# Fitting a minibinder to a universal stress protein

On this universal stress protein from Verrucomicrobiota, strands and neighboring helices form a hydrophobic surface, bordered by arginines and exposed backbone. A 66-residue minibinder covers it with two helices and an N-terminal loop.

Target sequence: MKLETMPVRSDPALLSIKKILVPVDFSSLSKKAFKYALRLAQQFKTELTVLHVLEPAVPPSFEGLQIAPPFPEEAPSGAEKNLRTLIDSARTAGVPKVRSLFRRGLASHEIVEAAKDLDVDLIVIAAHGYTGWKYFCICGTAERVVRAAPCPVLVVREKEHEFI

Starting binder: GPKKLTPEELREILDMIKKNAIVTLDEMIEEIEENDDEQSKYYYAQKLRKLYLFYKLVEKALEEAQ

Computed backbone of the complex, before any changes:
Amino acid sequence: MKLETMPVRSDPALLSIKKILVPVDFSSLSKKAFKYALRLAQQFKTELTVLHVLEPAVPPSFEGLQIAPPFPEEAPSGAEKNLRTLIDSARTAGVPKVRSLFRRGLASHEIVEAAKDLDVDLIVIAAHGYTGWKYFCICGTAERVVRAAPCPVLVVREKEHEFI
Amino acid sequence: GPKKLTPEELREILDMIKKNAIVTLDEMIEEIEENDDEQSKYYYAQKLRKLYLFYKLVEKALEEAQ
């Protein structure tokens, strides 16, 4: 009997990346995050979910006499077109399974819930950072996702020199 | 053909993983000092393990791209 060298179950290189989630708000930085997610999906032959979270216009816990603007009732038509454009570009790049997903609510919460619901292996997300890694804003969407996500999170930032 | 990650992009991804790991370690230390329970230890151990394995996956891709 010939035995080929077979991977042992303890092989640490067997992390299977099958599902990537990339939240977008259609800013240039989130499109950079999308590009990293797309290239990772090509490299490791993964599924890709492009998520847009429609947030309320004003937080519900405001005090004072000001009238809060209403929550959006439906996704803006530009958001649907922007998602379609990203999905089409992913298909053209040869990603075998790509989909879009809309959620409503607080972005960090909905991103983490989508990651759990879809059982994703990786989140790729954009964030404006302060200089240096120690200065992540604790109230930023990306930092909240890093803290709460059940999987690795890649935080894509602008290059440091662009701030100086 | 499909566009693959360049060595420079792969090095940037390795740096992103390291930063995620450092944040996770900082949170683990804070949580253990405030609430030393087995569920919290398990949660952070799983996150660190996934980050380590992802780091090794990207490291292998970098070696192949050079």

The structures and the direction of each binding change are computed predictions, and none is confirmed by measurement. Each mutant carries script-chosen mutations on top of the best design so far, the incumbent.

## The loop and the second helix

The first mutant combines K3F and Y52L. Binder K3 sits in the loop near the like-charged target R39, while Y52, on helix 2, has no steady contact. This variant is predicted to bind worse. F3 reaches target Q42 and A93, and L52 stays out of contact, so the interface offers no clear explanation.

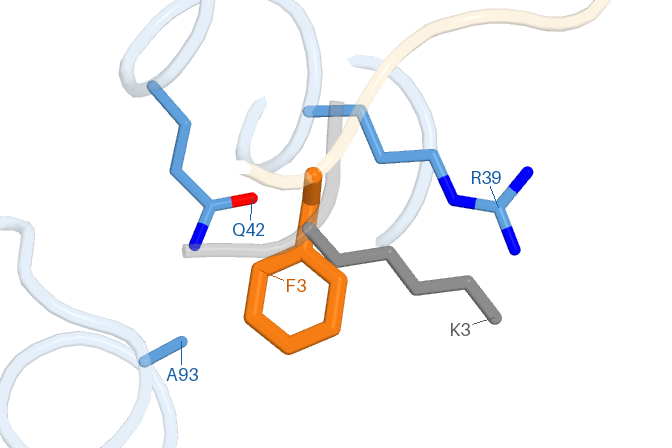
K3F beside target R39, Q42 and A93, with the old side chain gray, the new one orange and target residues blue. These views use one predicted model apiece and draw its polar contacts as dashes; the text follows the consensus of the predictions, so the two can differ.

Next come L5W and L53I. The loop's L5 rests against target R39, L40 and Q43, and helix 2's L53 against target L15. The pair greatly destabilizes the modelled complex. The binder sits elsewhere, with W5 on target F62 and I53 on target A57, P70, F71 and E73. Tryptophan may be too bulky for the original site, though neither mutation is tested alone.

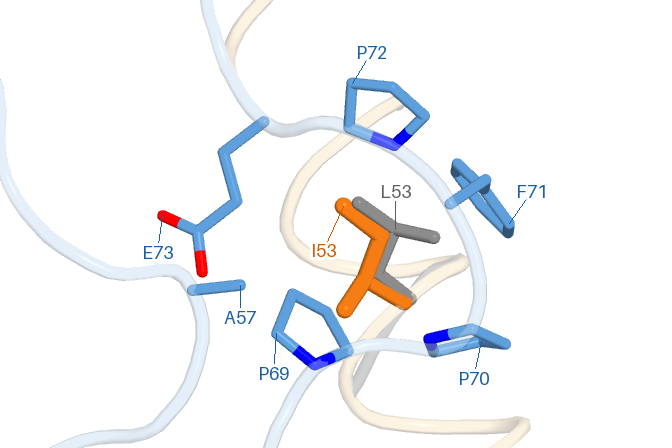
L53I near target A57, P70, F71 and E73, with the old binder laid onto the new pose.

E38S and L51E both alter helix 2, where E38 has no lasting contact and L51 leans on target P152. Predicted binding improves, making this the new incumbent. E51 still meets P152, but the pose shifts: binder V58 gains target F44, F54 leaves target L154, and K47 loses a hydrogen bond to the backbone of target R147. The new seating may help, and either mutation could be responsible.

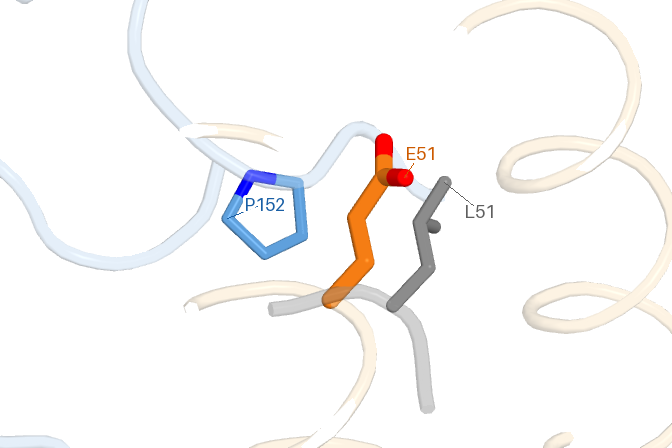
L51E next to target P152.

## Along the first helix

E27Q and E51V remove two negative charges. E27, on helix 1, forms a salt bridge with target R147, and E51 touches target P152. Together they leave predicted affinity about unchanged, so the incumbent stays. Q27 lies against R147 without the bridge, V51 keeps P152, and binder K47 regains its bond to R147. Neither charge appears essential, although opposing effects could cancel.

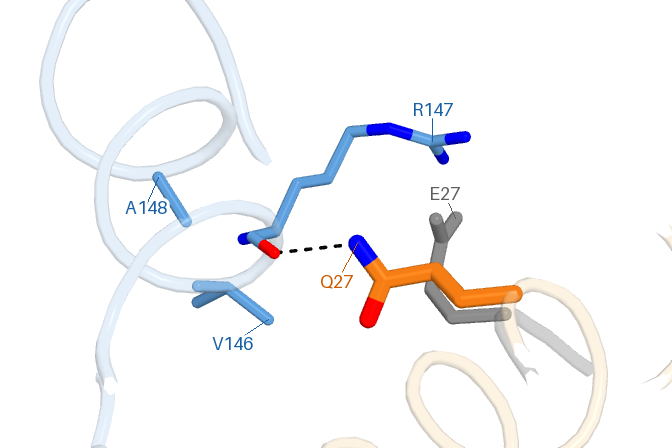
E27Q with target V146, R147 and A148.

V23I and E30K change helix 1 where V23 contacts target V146 and E30 grazes target R147. Predicted affinity stays about the same, and neither is kept. I23 only brushes V146, and K30 puts a positive charge near R147, suggesting that this edge is forgiving.

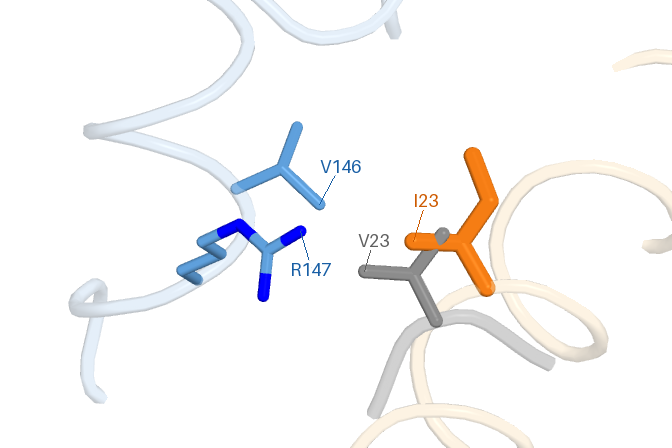
V23I beside target V146 and R147.

I13G and L25E replace two hydrophobic residues on helix 1. I13 lightly touches target L40 and L154, while L25 has no regular partner. The variant is predicted to perform far worse than the incumbent, and it cannot be placed reliably on the target. Glycine removes a side chain and tends to weaken helices, so the binder's own fold may suffer.

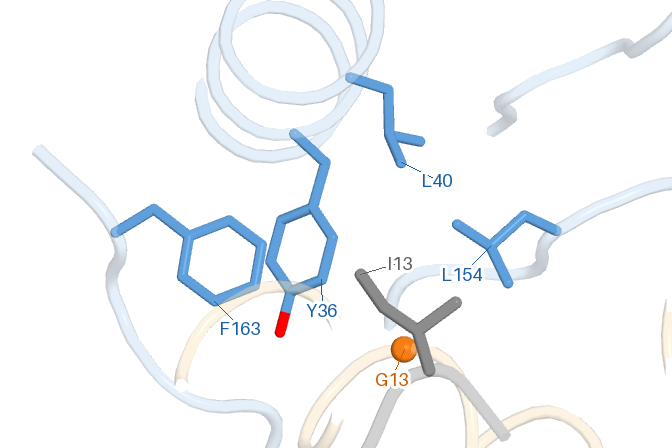
I13G laid onto the earlier design's pose, near target Y36, L40, L154 and F163.

## The loop and the charged rim

P2A and R49E affect separate regions: the loop's P2 rests on target Q42, and helix 2's R49 lies near another positive residue, target R9. This variant is predicted to bind far worse. A2 keeps Q42, but E49 finds no steady partner. Binder V23 loses target V146, K47 loses its bond to target A149's backbone, and Y43 switches its bond from target A148 to R147. These distant changes may outweigh any relief from repulsion.

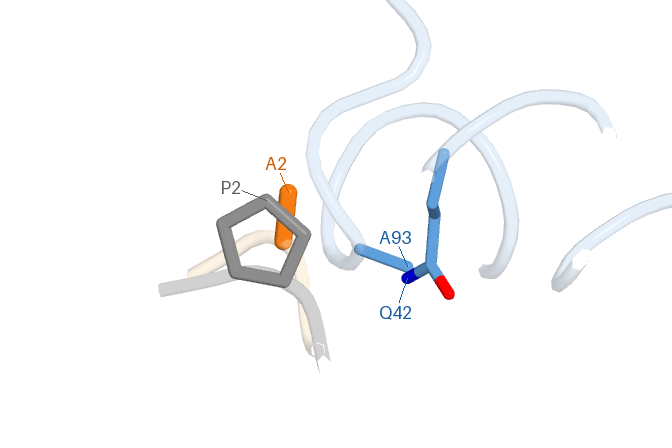
P2A with target Q42 and A93.

P2L changes the same proline beside target Q42, now with I22Q at a helix 1 position that lacks steady contact. The computed outcome is a much less stable complex, with no dependable binding arrangement. Losing proline's rigidity or isoleucine's hydrophobic bulk could be responsible.

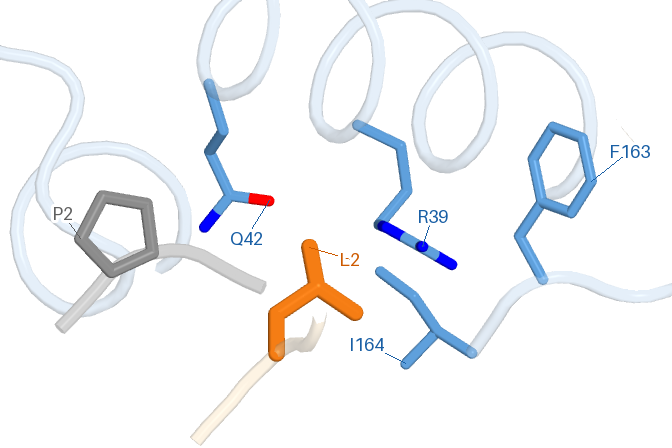
P2L laid onto the earlier design's pose, near target R39, Q42, F163 and I164.

P2H comes with E9K. Binder P2 touches target Q42, while E9, on helix 1, forms a salt bridge with target R39 and lies against H161 and F163. Predicted binding deteriorates sharply. H2 holds no contact, K9 hydrogen-bonds to target Y36 instead, and binder V23 loses target V146. The broken salt bridge is a plausible cost, alongside the missing proline.

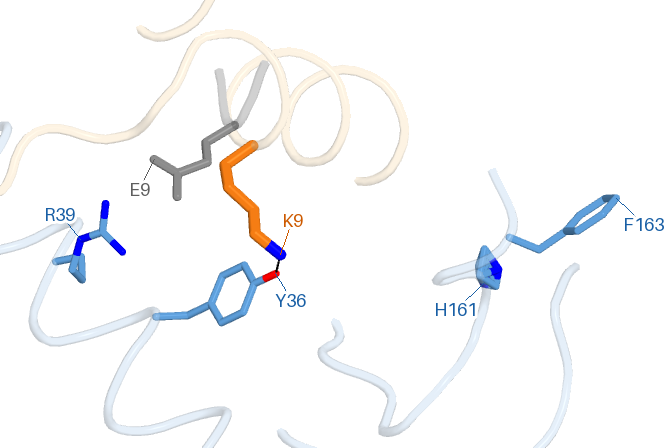
E9K among target Y36, R39, H161 and F163.

K3E and L5E add acids to the loop. K3 skims target R39 and Q42, while L5 nestles against target R39, Q43 and F163, with a backbone hydrogen bond to Q43. The mutations lower predicted affinity greatly. The binder adopts a different pose, with E5 on target L65 and E3 just reaching target Q66. Despite the nearby arginine, the original site probably suits leucine better than a charged group.

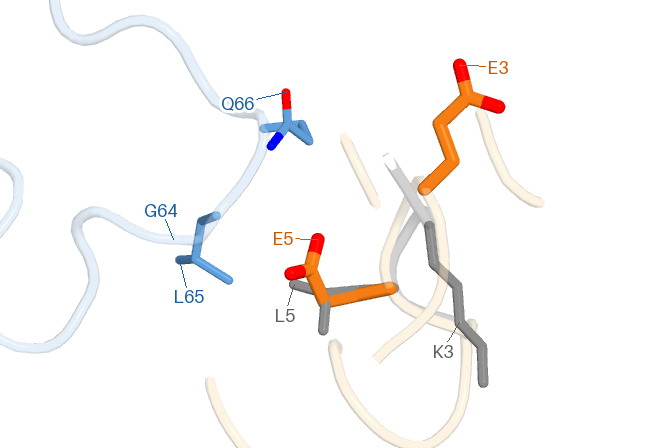
L5E and K3E near target G64, L65 and Q66, with the old binder laid onto the new pose.

V23E and E27L return to helix 1, replacing the valine on target V146 and the glutamate paired with target R147. Predicted affinity holds roughly level, and the incumbent remains. E23 makes glancing contact with target R157, and L27 lies along R147. As with E27Q, contact with that arginine seems sufficient without a salt bridge.

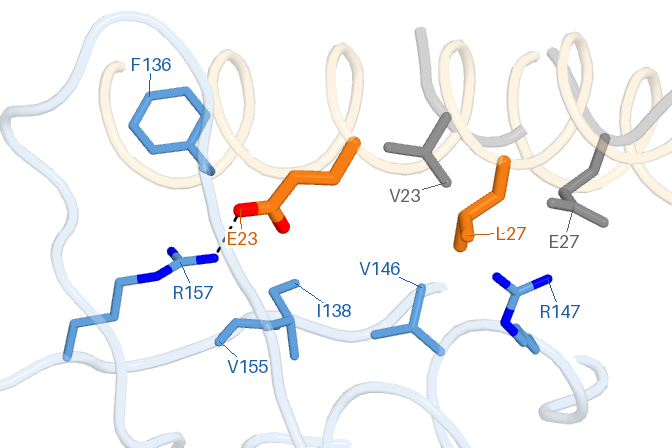
V23E and E27L with target F136, V146, R147 and R157.

## The second helix and the hydrophobic patch

K18L changes a helix 1 residue with no steady contact, while L57G removes a helix 2 side chain touching target L15, S16, I17 and F44. The variant is predicted to perform better than the incumbent and replaces it.

G57 scarcely reaches F44, and the pose shifts. Binder K3 gains a backbone hydrogen bond to target R39. Binder M16 trades target Y36 for F136, and binder E12 gains target F163 while losing E160 and a bond to H161's backbone. Less bulk at 57 may let the binder settle differently, but K18L could also contribute.

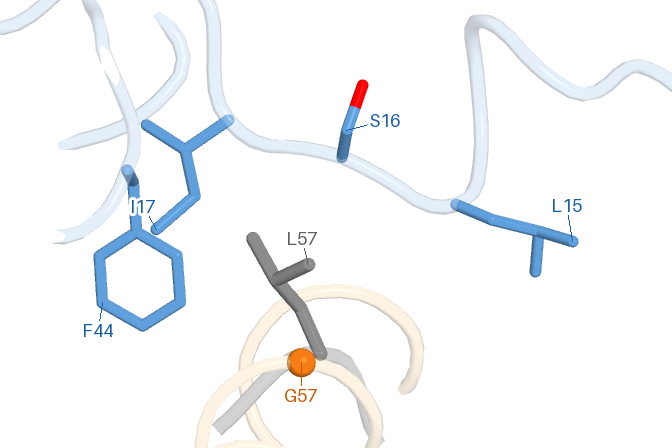
L57G beside target L15, S16, I17 and F44.

F54Y and A61G alter the same face of helix 2. F54 sits among target I17, L122, P152 and L154, and A61 rests on target F44. This variant is expected to bind far worse, and no reliable placement emerges. Burying a hydroxyl in a nonpolar pocket may be costly, and another glycine may loosen the helix.

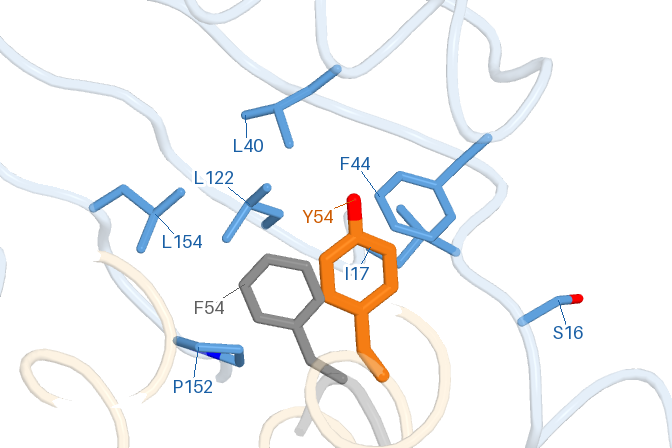
F54Y laid onto the earlier design's pose, among target I17, F44, L122, P152 and L154.

G57K and A61H enlarge two small residues facing target F44, which G57 grazes and A61 contacts. The result is a strongly destabilized modelled complex. Both new side chains touch F44, while K57 hydrogen-bonds to target L15's backbone and H61 to target Q43. The pose shifts, however, and binder M16 exchanges target F136, V155 and F163 for Y36 and V156. The added bulk may buy local contacts at the expense of the overall fit.

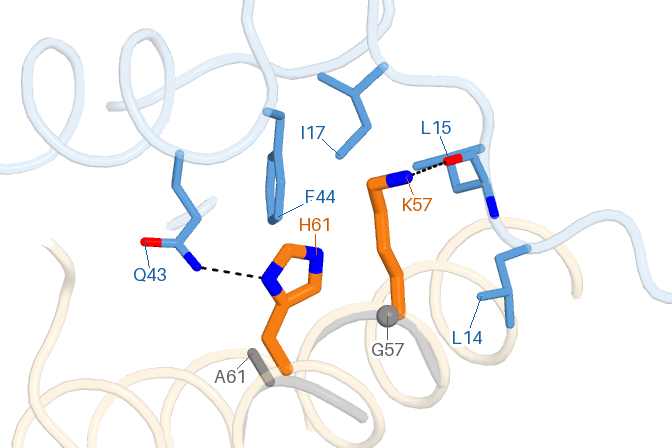
G57K and A61H with target L14, L15, I17, Q43 and F44.

F54H and A61E put polar groups in place of the binder's pocket-filling ring and the alanine on target F44. Predicted binding falls far below the incumbent's, with no trustworthy pose. Both side chains are probably poor matches for their nonpolar surroundings, though their effects cannot be separated.

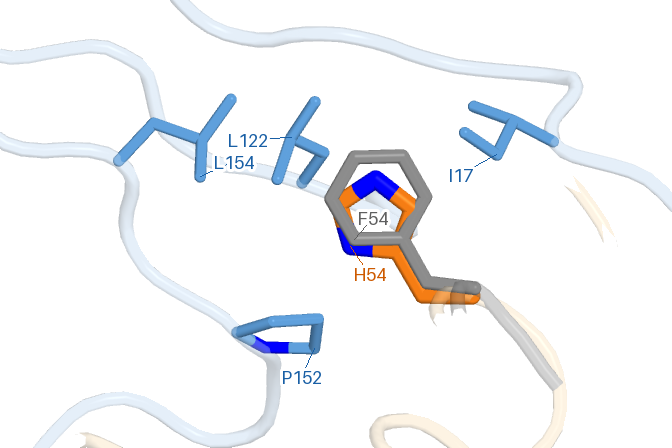
F54H laid onto the earlier design's pose, among target I17, L122, P152 and L154.

## Where the loop meets the first helix

P2L appears again, now with E12K. Binder P2 contacts target L38, R39, Q42 and A93, while E12 lies against target H161 and F163. The pair lowers predicted affinity steeply. L2 keeps proline's neighbors and adds a backbone hydrogen bond to Q42, but K12 hardly reaches H161. As the pose shifts, binder L5 loses target L40, and M16 loses target F136 and V155. A looser loop or the charge reversal could explain the cost.

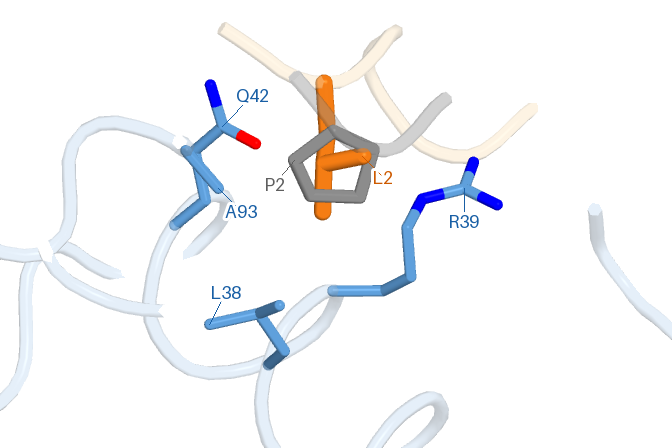
P2L among target L38, R39, Q42 and A93.

## The whole interface

The best design carries K18L, E38S, L51E and L57G. It is predicted to bind far better than the starting binder, with a confidently modelled interface.

Final binder: GPKKLTPEELREILDMILKNAIVTLDEMIEEIEENDDSQSKYYYAQKLRKEYLFYKGVEKALEEAQ

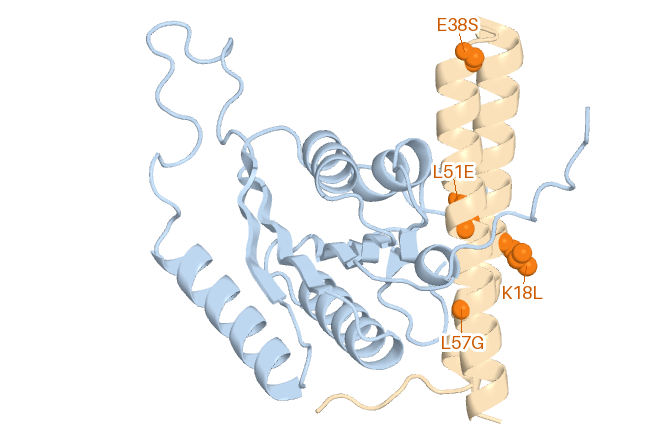
The final complex, with the target pale blue, the binder pale orange and side chains that differ from the start as orange spheres.

The predictions favor a hydrophobic center, with binder F54 in the pocket of target I17, L122, P152 and L154, and binder I13 and M16 against target L154 and F163. Opposite target F44, they favor the small pair G57 and A61. In the loop, they favor P2 and L5, with E9 nearby to pair with target R39. Every mutant that replaces P2 or L5 fares far worse, although each carries a second mutation.

Polar contacts surround this center. Binder N20, Y43, K47 and K50 hydrogen-bond to the target's backbone, though no mutant tests them. Binder positions 23, 27, 30 and 51 appear tolerant of change.

The predictions argue against polar groups at binder position 54, glycine at 13, lysine at 9 or 12, and bulky residues at both 57 and 61. They favor side chains that keep the whole binder well seated, even when those side chains make fewer contacts of their own.